Side-chain changes in a minibinder directed at Escherichia coli uvp1

The target is the protein uvp1 from Escherichia coli. Its site is mostly helical and has two parts: a largely hydrophobic surface formed by the middle of the chain, and a patch near the C terminus where arginines flank a methionine and a tyrosine.

Target sequence: MIIGYARKSTHLQDVTHQVDELTKAGCEQIYHEQISRGGSKRAKNGAPELENCLKALREGDTLVVWALDRLGGSLSQVITLLDDLKKRGITFIAIKDRIDTSAPVIGEIYTHLMAIFSNFERNRNIERTRSGLAAARARGRVGGRKPSLSEDDINEMKILLADPEMTVGAVAKRFNVSRMTIYRYTTKGNHSEKINDE

The starting binder has 73 residues in four helices: SEEEELEEKIMKIVLEEIKKGDMSDELISLFASLLKNVKNGAERFQRLIDEADDSLTDEQIEVAAEIFEKIAQ

Folding the sequences together gives this model.
């Protein structure tokens, strides 16, 4: 069976749009969270329709969502759920993210990821997947502002890379940056130049 | 923390898959989607790639940059 789950991400996303996309994907049942506007309902207990959806799923079924973040807000929450789906023999699809765990290439790495997660997982990390830990984000970097590359620097990089005898490694060395930094600033520009607005 | 440890181990898995050289668009999308749930995931991912720079080809670095851009979207 193909079962869909829909949930507003923050507050303004149209659940109707998600339901339409899930229906187009062939979902036979669609669960969605009901959120009262007046706040009269107690919606503070997380995602009760997701729990109902997970209870309805069986081996050989497929769970379809719009995007991966509909499953949870942290990597641990998402991975824990994906691990449960894999152990139960349930296929997962995220339409927007173009994830399909039944695809041969994805299925292989998905299996490897879940195996590694199982090796690192501790029982205490699975006590609750909802709500939780509104973790403090302010890690505060000490003195670590990155040097900004100027527009002139980026333009010079692009000119140097136009020379067929120059390598990305040589340009990276010249500007004292990593090759990845070169690709980030020039491939995006090169991509745009190659993909004209024409 | 244990969450940060998991996050770093997942990022190392992504690095190992890049080194194998069989990185499809589907895998790139999967890894970027996972790392979007990591605080400062794009920056931390680049730091990991930069530390491994000497062991990566230009093509592998370019794939890593593509993943970075998709995390940052």
């Amino acid at each position: 069976m193909i079962i869909g789950y829909a949930r507003k991400s923050t507050h303004l996303q149209d659940v109707t749009h998600q339901v339409d996309e899930l229906t187009k994907a062939g979902c036979e049942q669609i669960y969605h969270e009901q959120i009262s506007r007046g706040g009269s309902k107690r919606a503070k207990n997380g995602a009760p329709e997701l729990e109902n959806c997970l209870k309805a799923l069986r081996e050989g079924d497929t769970l379809v969502v719009w995007a991966l973040d509909r499953l949870g807000g942290s990597l641990s929450q998402v991975i824990t759920l994906l691990d449960d789906l894999k152990k139960r023999g349930i296929t997962f699809i995220a339409i927007k993210d173009r994830i399909d765990t039944s695809a041969p290439v994805i299925g292989e790495i998905y299996t490897h990821l879940m195996a590694i997660f199982s090796n690192f997982e501790r029982n205490r990390n699975i006590e609750r997947t909802r709500s939780g830990l509104a973790a403090a984000r302010a890690r505060g970097r000490v003195g670590g502002r990155k040097p900004s590359l100027s527009e002139d620097d980026i333009n010079e990089m692009k000119i140097l890379l136009a020379d067929p005898e120059m390598t990305v490694g040589a340009v990276a060395k010249r500007f004292n940056v990593s090759r990845m930094t070169i690709y980030r600033y020039t491939t995006k520009g090169n991509h745009s130049e190659k993909i004209n607005d024409e | 923390s244990e969450e940060e440890e998991l996050e770093e181990k997942i990022m190392k898995i992504v690095l190992e898959e890049i080194k194998k050289g069989d990185m499809s668009d589907e895998l790139i999308s999967l890894f970027a989607s996972l790392l979007k749930n990591v605080k400062n995931g794009a920056e931390r991912f680049q730091r990991l790639i930069d530390e491994a720079d000497d062991s990566l080809t230009d093509e592998q670095i370019e794939v890593a940059a593509e993943i970075f851009e998709k995390i940052a979207q």

Binder helices 1 and 2 lie against the hydrophobic surface, which includes target L75, I109, F117 and F120, while helices 3 and 4 meet the patch around target M180. Nothing here is measured in a laboratory: the structures and the effect of each change are computed predictions. Each design is made from, and compared with, the best binder so far, called the reference.

The variant with L to F at position 30 shows a predicted gain in affinity. In binder helix 2, the leucine rests against target I99 and I106; the phenylalanine keeps both and also reaches I109 and L113. Although binder L27 loses contact with target I106, the larger ring probably fills this aliphatic surface more completely. This design becomes the reference.

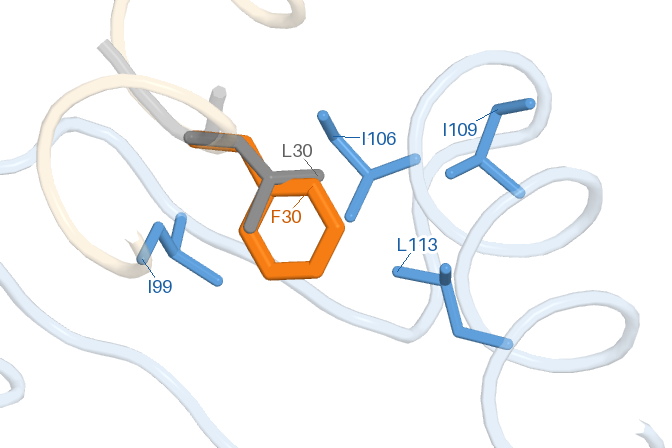
L to F at position 30, with the old side chain gray, the new one orange, and target I99, I106, I109 and L113 blue. Dashes in these pictures mark polar contacts in a single prediction; the text goes by what most predictions agree on, which may be fewer bonds.

The computed effect of D to E at position 53 on affinity is detrimental. The aspartate, in helix 3, holds target R179 through a salt bridge and a backbone hydrogen bond. Glutamate instead pairs with target R184 and touches K146, and the binder shifts, losing some hydrophobic contacts. Since the charge is unchanged, side-chain length appears to matter here. The reference keeps D53.

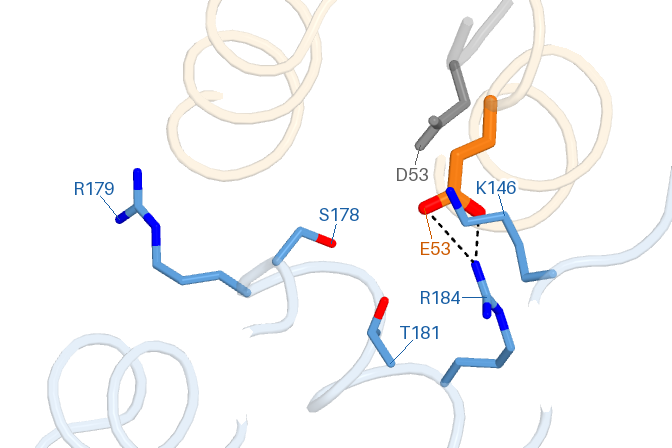
D to E at position 53, shown with target K146, R179 and R184.

For L to Y at position 6, the prediction points to a loss in affinity. The leucine, in helix 1, sits against target S76, F117 and F120. Tyrosine retains these and adds hydrogen bonds to target E121 and R124, but binder E5, E17 and F30 each lose a contact. Accommodating the ring may cost more than the new bonds return, and leucine stays.

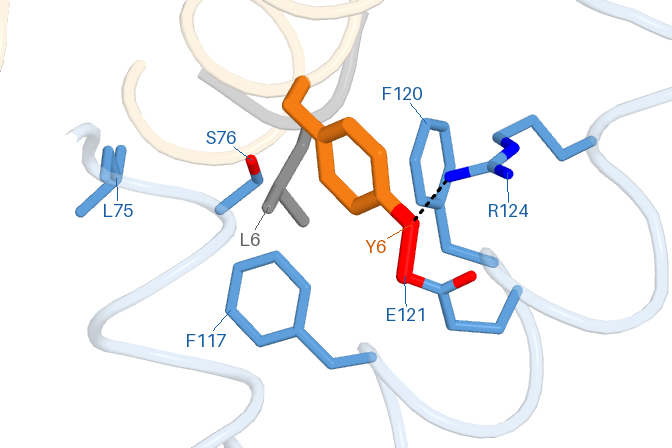
L to Y at position 6, among target S76, F117, F120, E121 and R124.

The design with L to E at position 6 shows a large loss in predicted affinity. Glutamate hydrogen-bonds to target S76 and still touches F117, but gives up F120 and lies close to the negative E121. Lost hydrophobic packing and charge repulsion probably both contribute. The change is dropped.

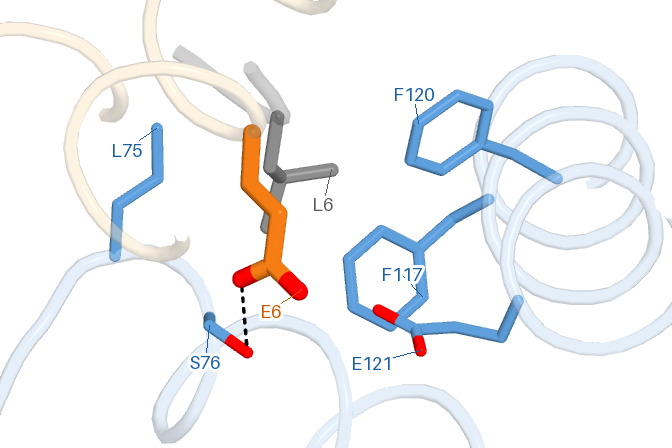
L to E at position 6, beside target S76, F117, F120 and E121.

The modelled effect of A to W at position 65 on affinity is slightly beneficial. Alanine, in helix 4, only grazes target M180, Y183 and R184, whereas tryptophan lies against them and reaches T187. Binder F45, I61 and E62 lose contacts in the same patch, which may offset part of the gain. W65 enters the reference.

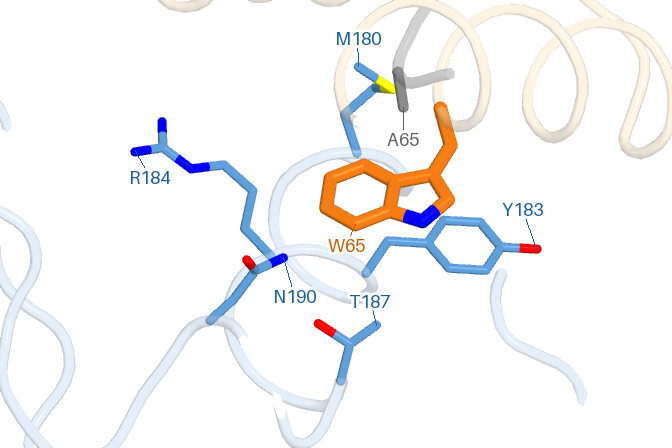
A to W at position 65, with target M180, Y183, R184 and T187.

For L to N at position 6, the prediction reads as a large loss in affinity. Asparagine hydrogen-bonds to target S76 but leaves both F117 and F120, and the binder moves on the target. Because asparagine is neutral and close to leucine in size, the result suggests that this position depends on hydrophobic character. The reference is unchanged.

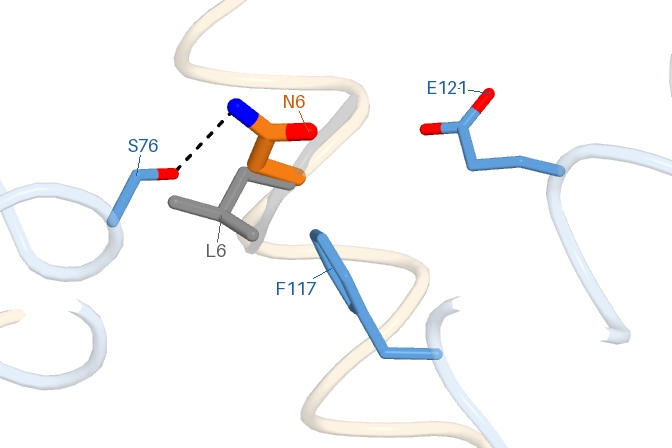
L to N at position 6, with the old binder laid onto the new pose, near target S76, F117 and E121.

The variant combining S to A at position 33 with Q to H at position 46 shows a slight predicted gain in affinity. In helix 2, alanine stays against target L68 and D97 without the serine's hydrogen bond to D97. In helix 3, histidine preserves the contact with target M180 and the hydrogen bond to R184, but not the bond to T181. These local losses do not explain the gain, and neither change can be credited alone. Both are carried forward.

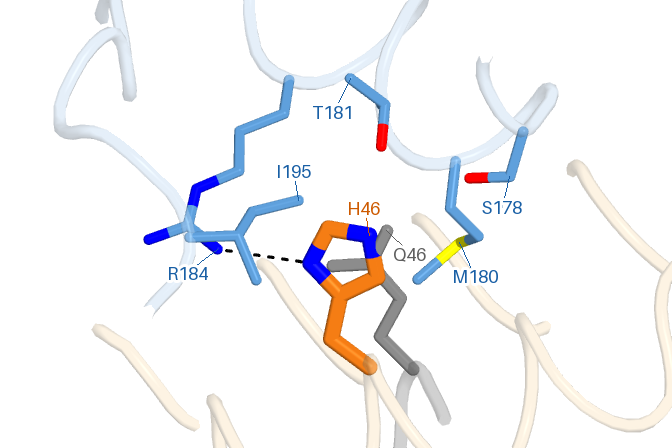
Q to H at position 46, shown with target M180, T181 and R184.

No effect on affinity is expected from H to E at position 46. Glutamate remains against target M180 and replaces the histidine's hydrogen bond with salt bridges to target K146 and R184. Such pairs may return little more than the cost of stripping water from their charges. The reference retains H46.

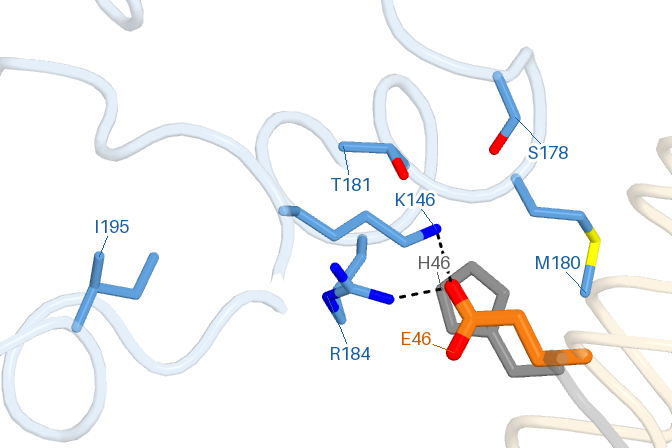
H to E at position 46, near target K146, M180 and R184.

For E to S at position 3, the prediction suggests a slight loss in affinity. The glutamate, early in helix 1, hydrogen-bonds to the backbone of target L75 and S76. Serine makes no lasting contact, presumably because it is too short to reach, so E3 stays.

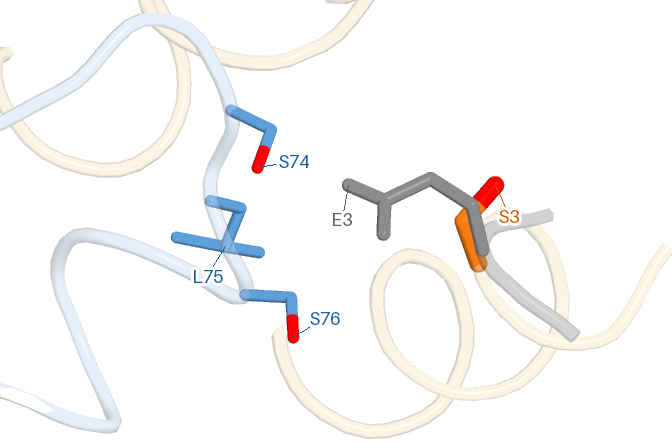
E to S at position 3, with target S74, L75 and S76.

The design with H to Y at position 46 shows essentially no change in predicted affinity. Tyrosine lies against target M180 and R184 and hydrogen-bonds to T181 instead of R184. Every residue tried here touches target M180 and finds a polar partner, which may explain the position's tolerance. The change is not adopted.

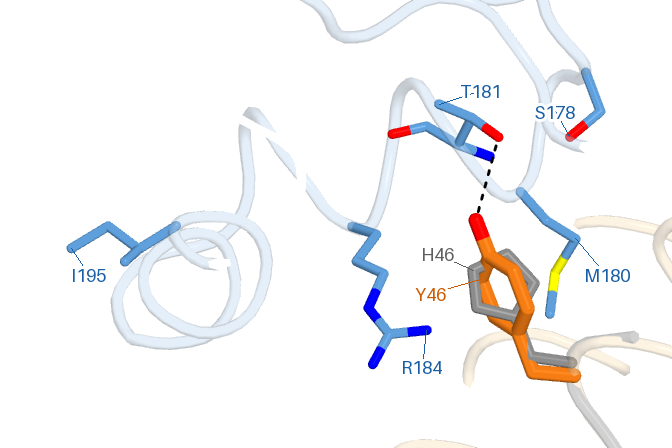
H to Y at position 46, beside target M180, T181 and R184.

The computed effect of E to W at position 2 on affinity is beneficial. The glutamate, at the start of helix 1, forms salt bridges with target R124 and R128. Tryptophan trades these for packing against target S76, F117, F120 and R124, joining binder L6 on the phenylalanines. Covering these rings apparently outweighs both the salt bridges and the loss of binder E3's hydrogen bonds to the target backbone. This design is the new reference.

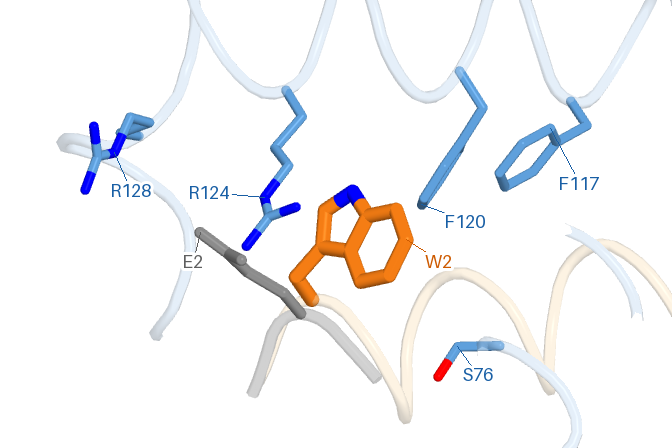
E to W at position 2, among target S76, F117, F120, R124 and R128.

For W to Y at position 65, the prediction indicates no real difference in affinity. Tyrosine covers the same target residues, M180, Y183, R184 and T187, and adds hydrogen bonds to N190 without evident benefit. W65 remains.

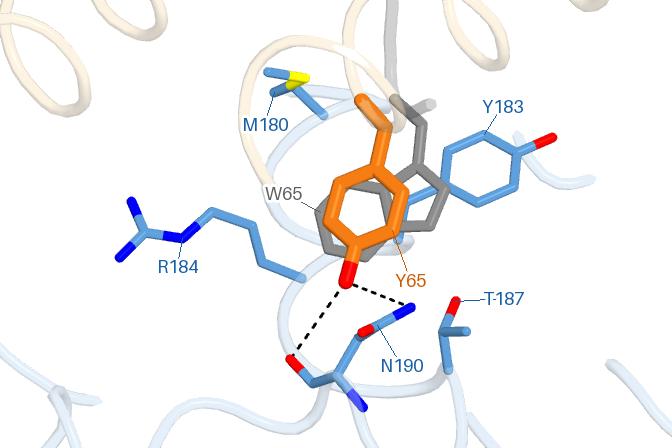
W to Y at position 65, with target M180, Y183, R184, T187 and N190.

The variant with K to W at position 36 shows a predicted loss in affinity. The lysine, in helix 2, sits near the like charge of target K96; tryptophan removes that pairing and touches target H11 and D69. The contacts do not explain the loss, although these polar neighbours may be poor partners for a large ring. The reference keeps K36.

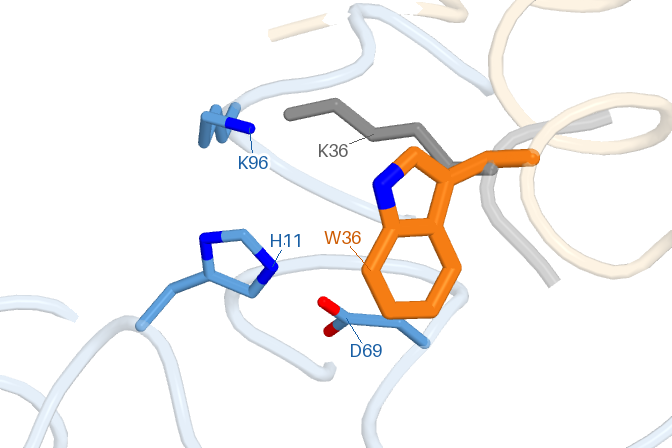
K to W at position 36, near target H11, D69 and K96.

Little effect on affinity is expected from K to L at position 9. The lysine, in helix 1, already rests on target I116, and leucine adds F120, while binder W2 loses target F117. One hydrophobic contact seems to be exchanged for another, and the change is set aside.

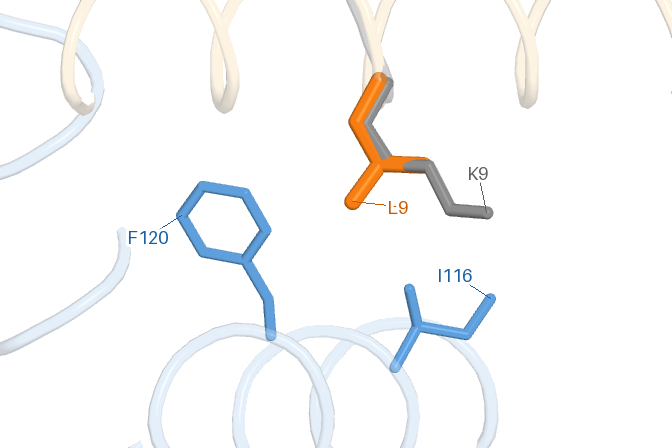
K to L at position 9, beside target I116 and F120.

For L to Y at position 6 together with K to L at position 9, the prediction points to a loss in affinity. Tyrosine leaves target S76, keeps F117 and F120, reaches I79 and I116, and hydrogen-bonds to the backbone of L113. Binder L9 again touches target I116 and F120, while binder I13 loses I116. Tyrosine is the likelier cause, since it was unfavorable earlier and L9 alone was neutral. Neither change is kept.

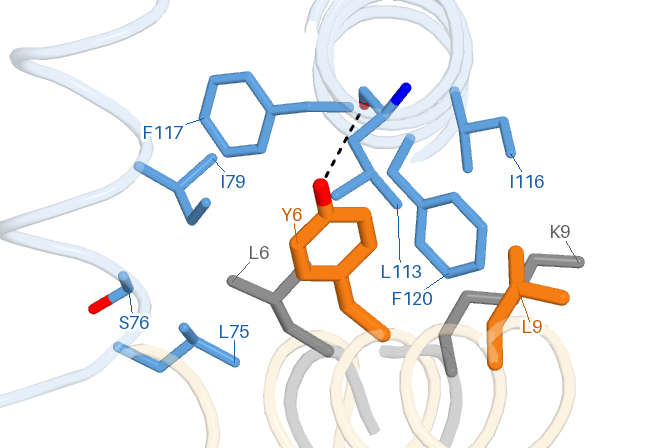
L to Y at position 6 and K to L at position 9, with target I79, L113, I116, F117 and F120.

The design with W to A at position 65 shows no appreciable change in predicted affinity. Of the tryptophan's target partners, alanine retains only Y183. The slight advantage seen earlier for tryptophan is therefore either marginal or dependent on the rest of the binder. The reference stays as it is.

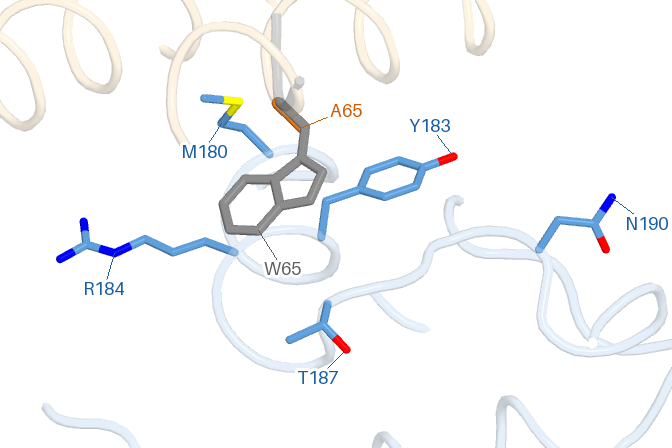
W to A at position 65, shown with target M180, Y183, R184 and T187.

The best design overall carries E to W at position 2, L to F at position 30, S to A at position 33, Q to H at position 46 and A to W at position 65. Its predicted binding is far better than that of the starting binder, and its interface is modelled with confidence.

Final sequence: SWEEELEEKIMKIVLEEIKKGDMSDELISFFAALLKNVKNGAERFHRLIDEADDSLTDEQIEVAWEIFEKIAQ

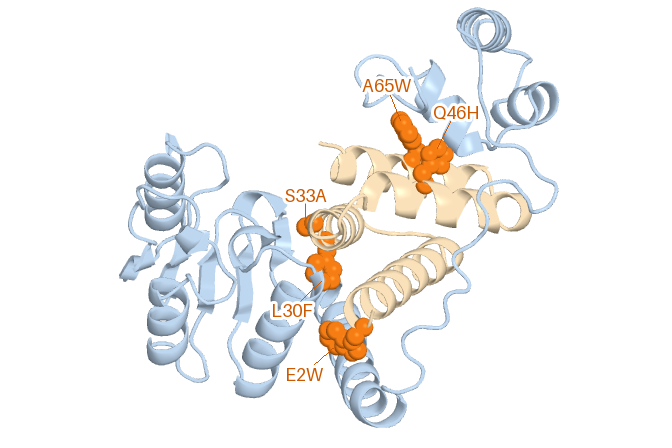
The whole final complex, with the target pale blue, the binder pale orange, and side chains that differ from the start as orange spheres.

The predictions chiefly favor well-fitted hydrophobic side chains on binder helices 1 and 2: tryptophan at position 2 and leucine at position 6 against target F117 and F120, and phenylalanine at position 30 against target I99, I106, I109 and L113. At the C-terminal patch they favor aspartate at position 53, paired with target R179. Glutamate at position 3 is slightly preferred to serine, though that comparison precedes binder W2. Positions 9, 46 and 65 tolerate the alternatives tried, and the separate value of alanine at position 33 is unresolved.

The predictions disfavor glutamate or asparagine at position 6 most strongly, and also tyrosine there, glutamate at position 53 and tryptophan at position 36. Added hydrogen bonds and salt bridges are a poor guide to improvement on this target; the clearest predicted gains come from aromatic rings placed on its hydrophobic surface where there appears to be room for them.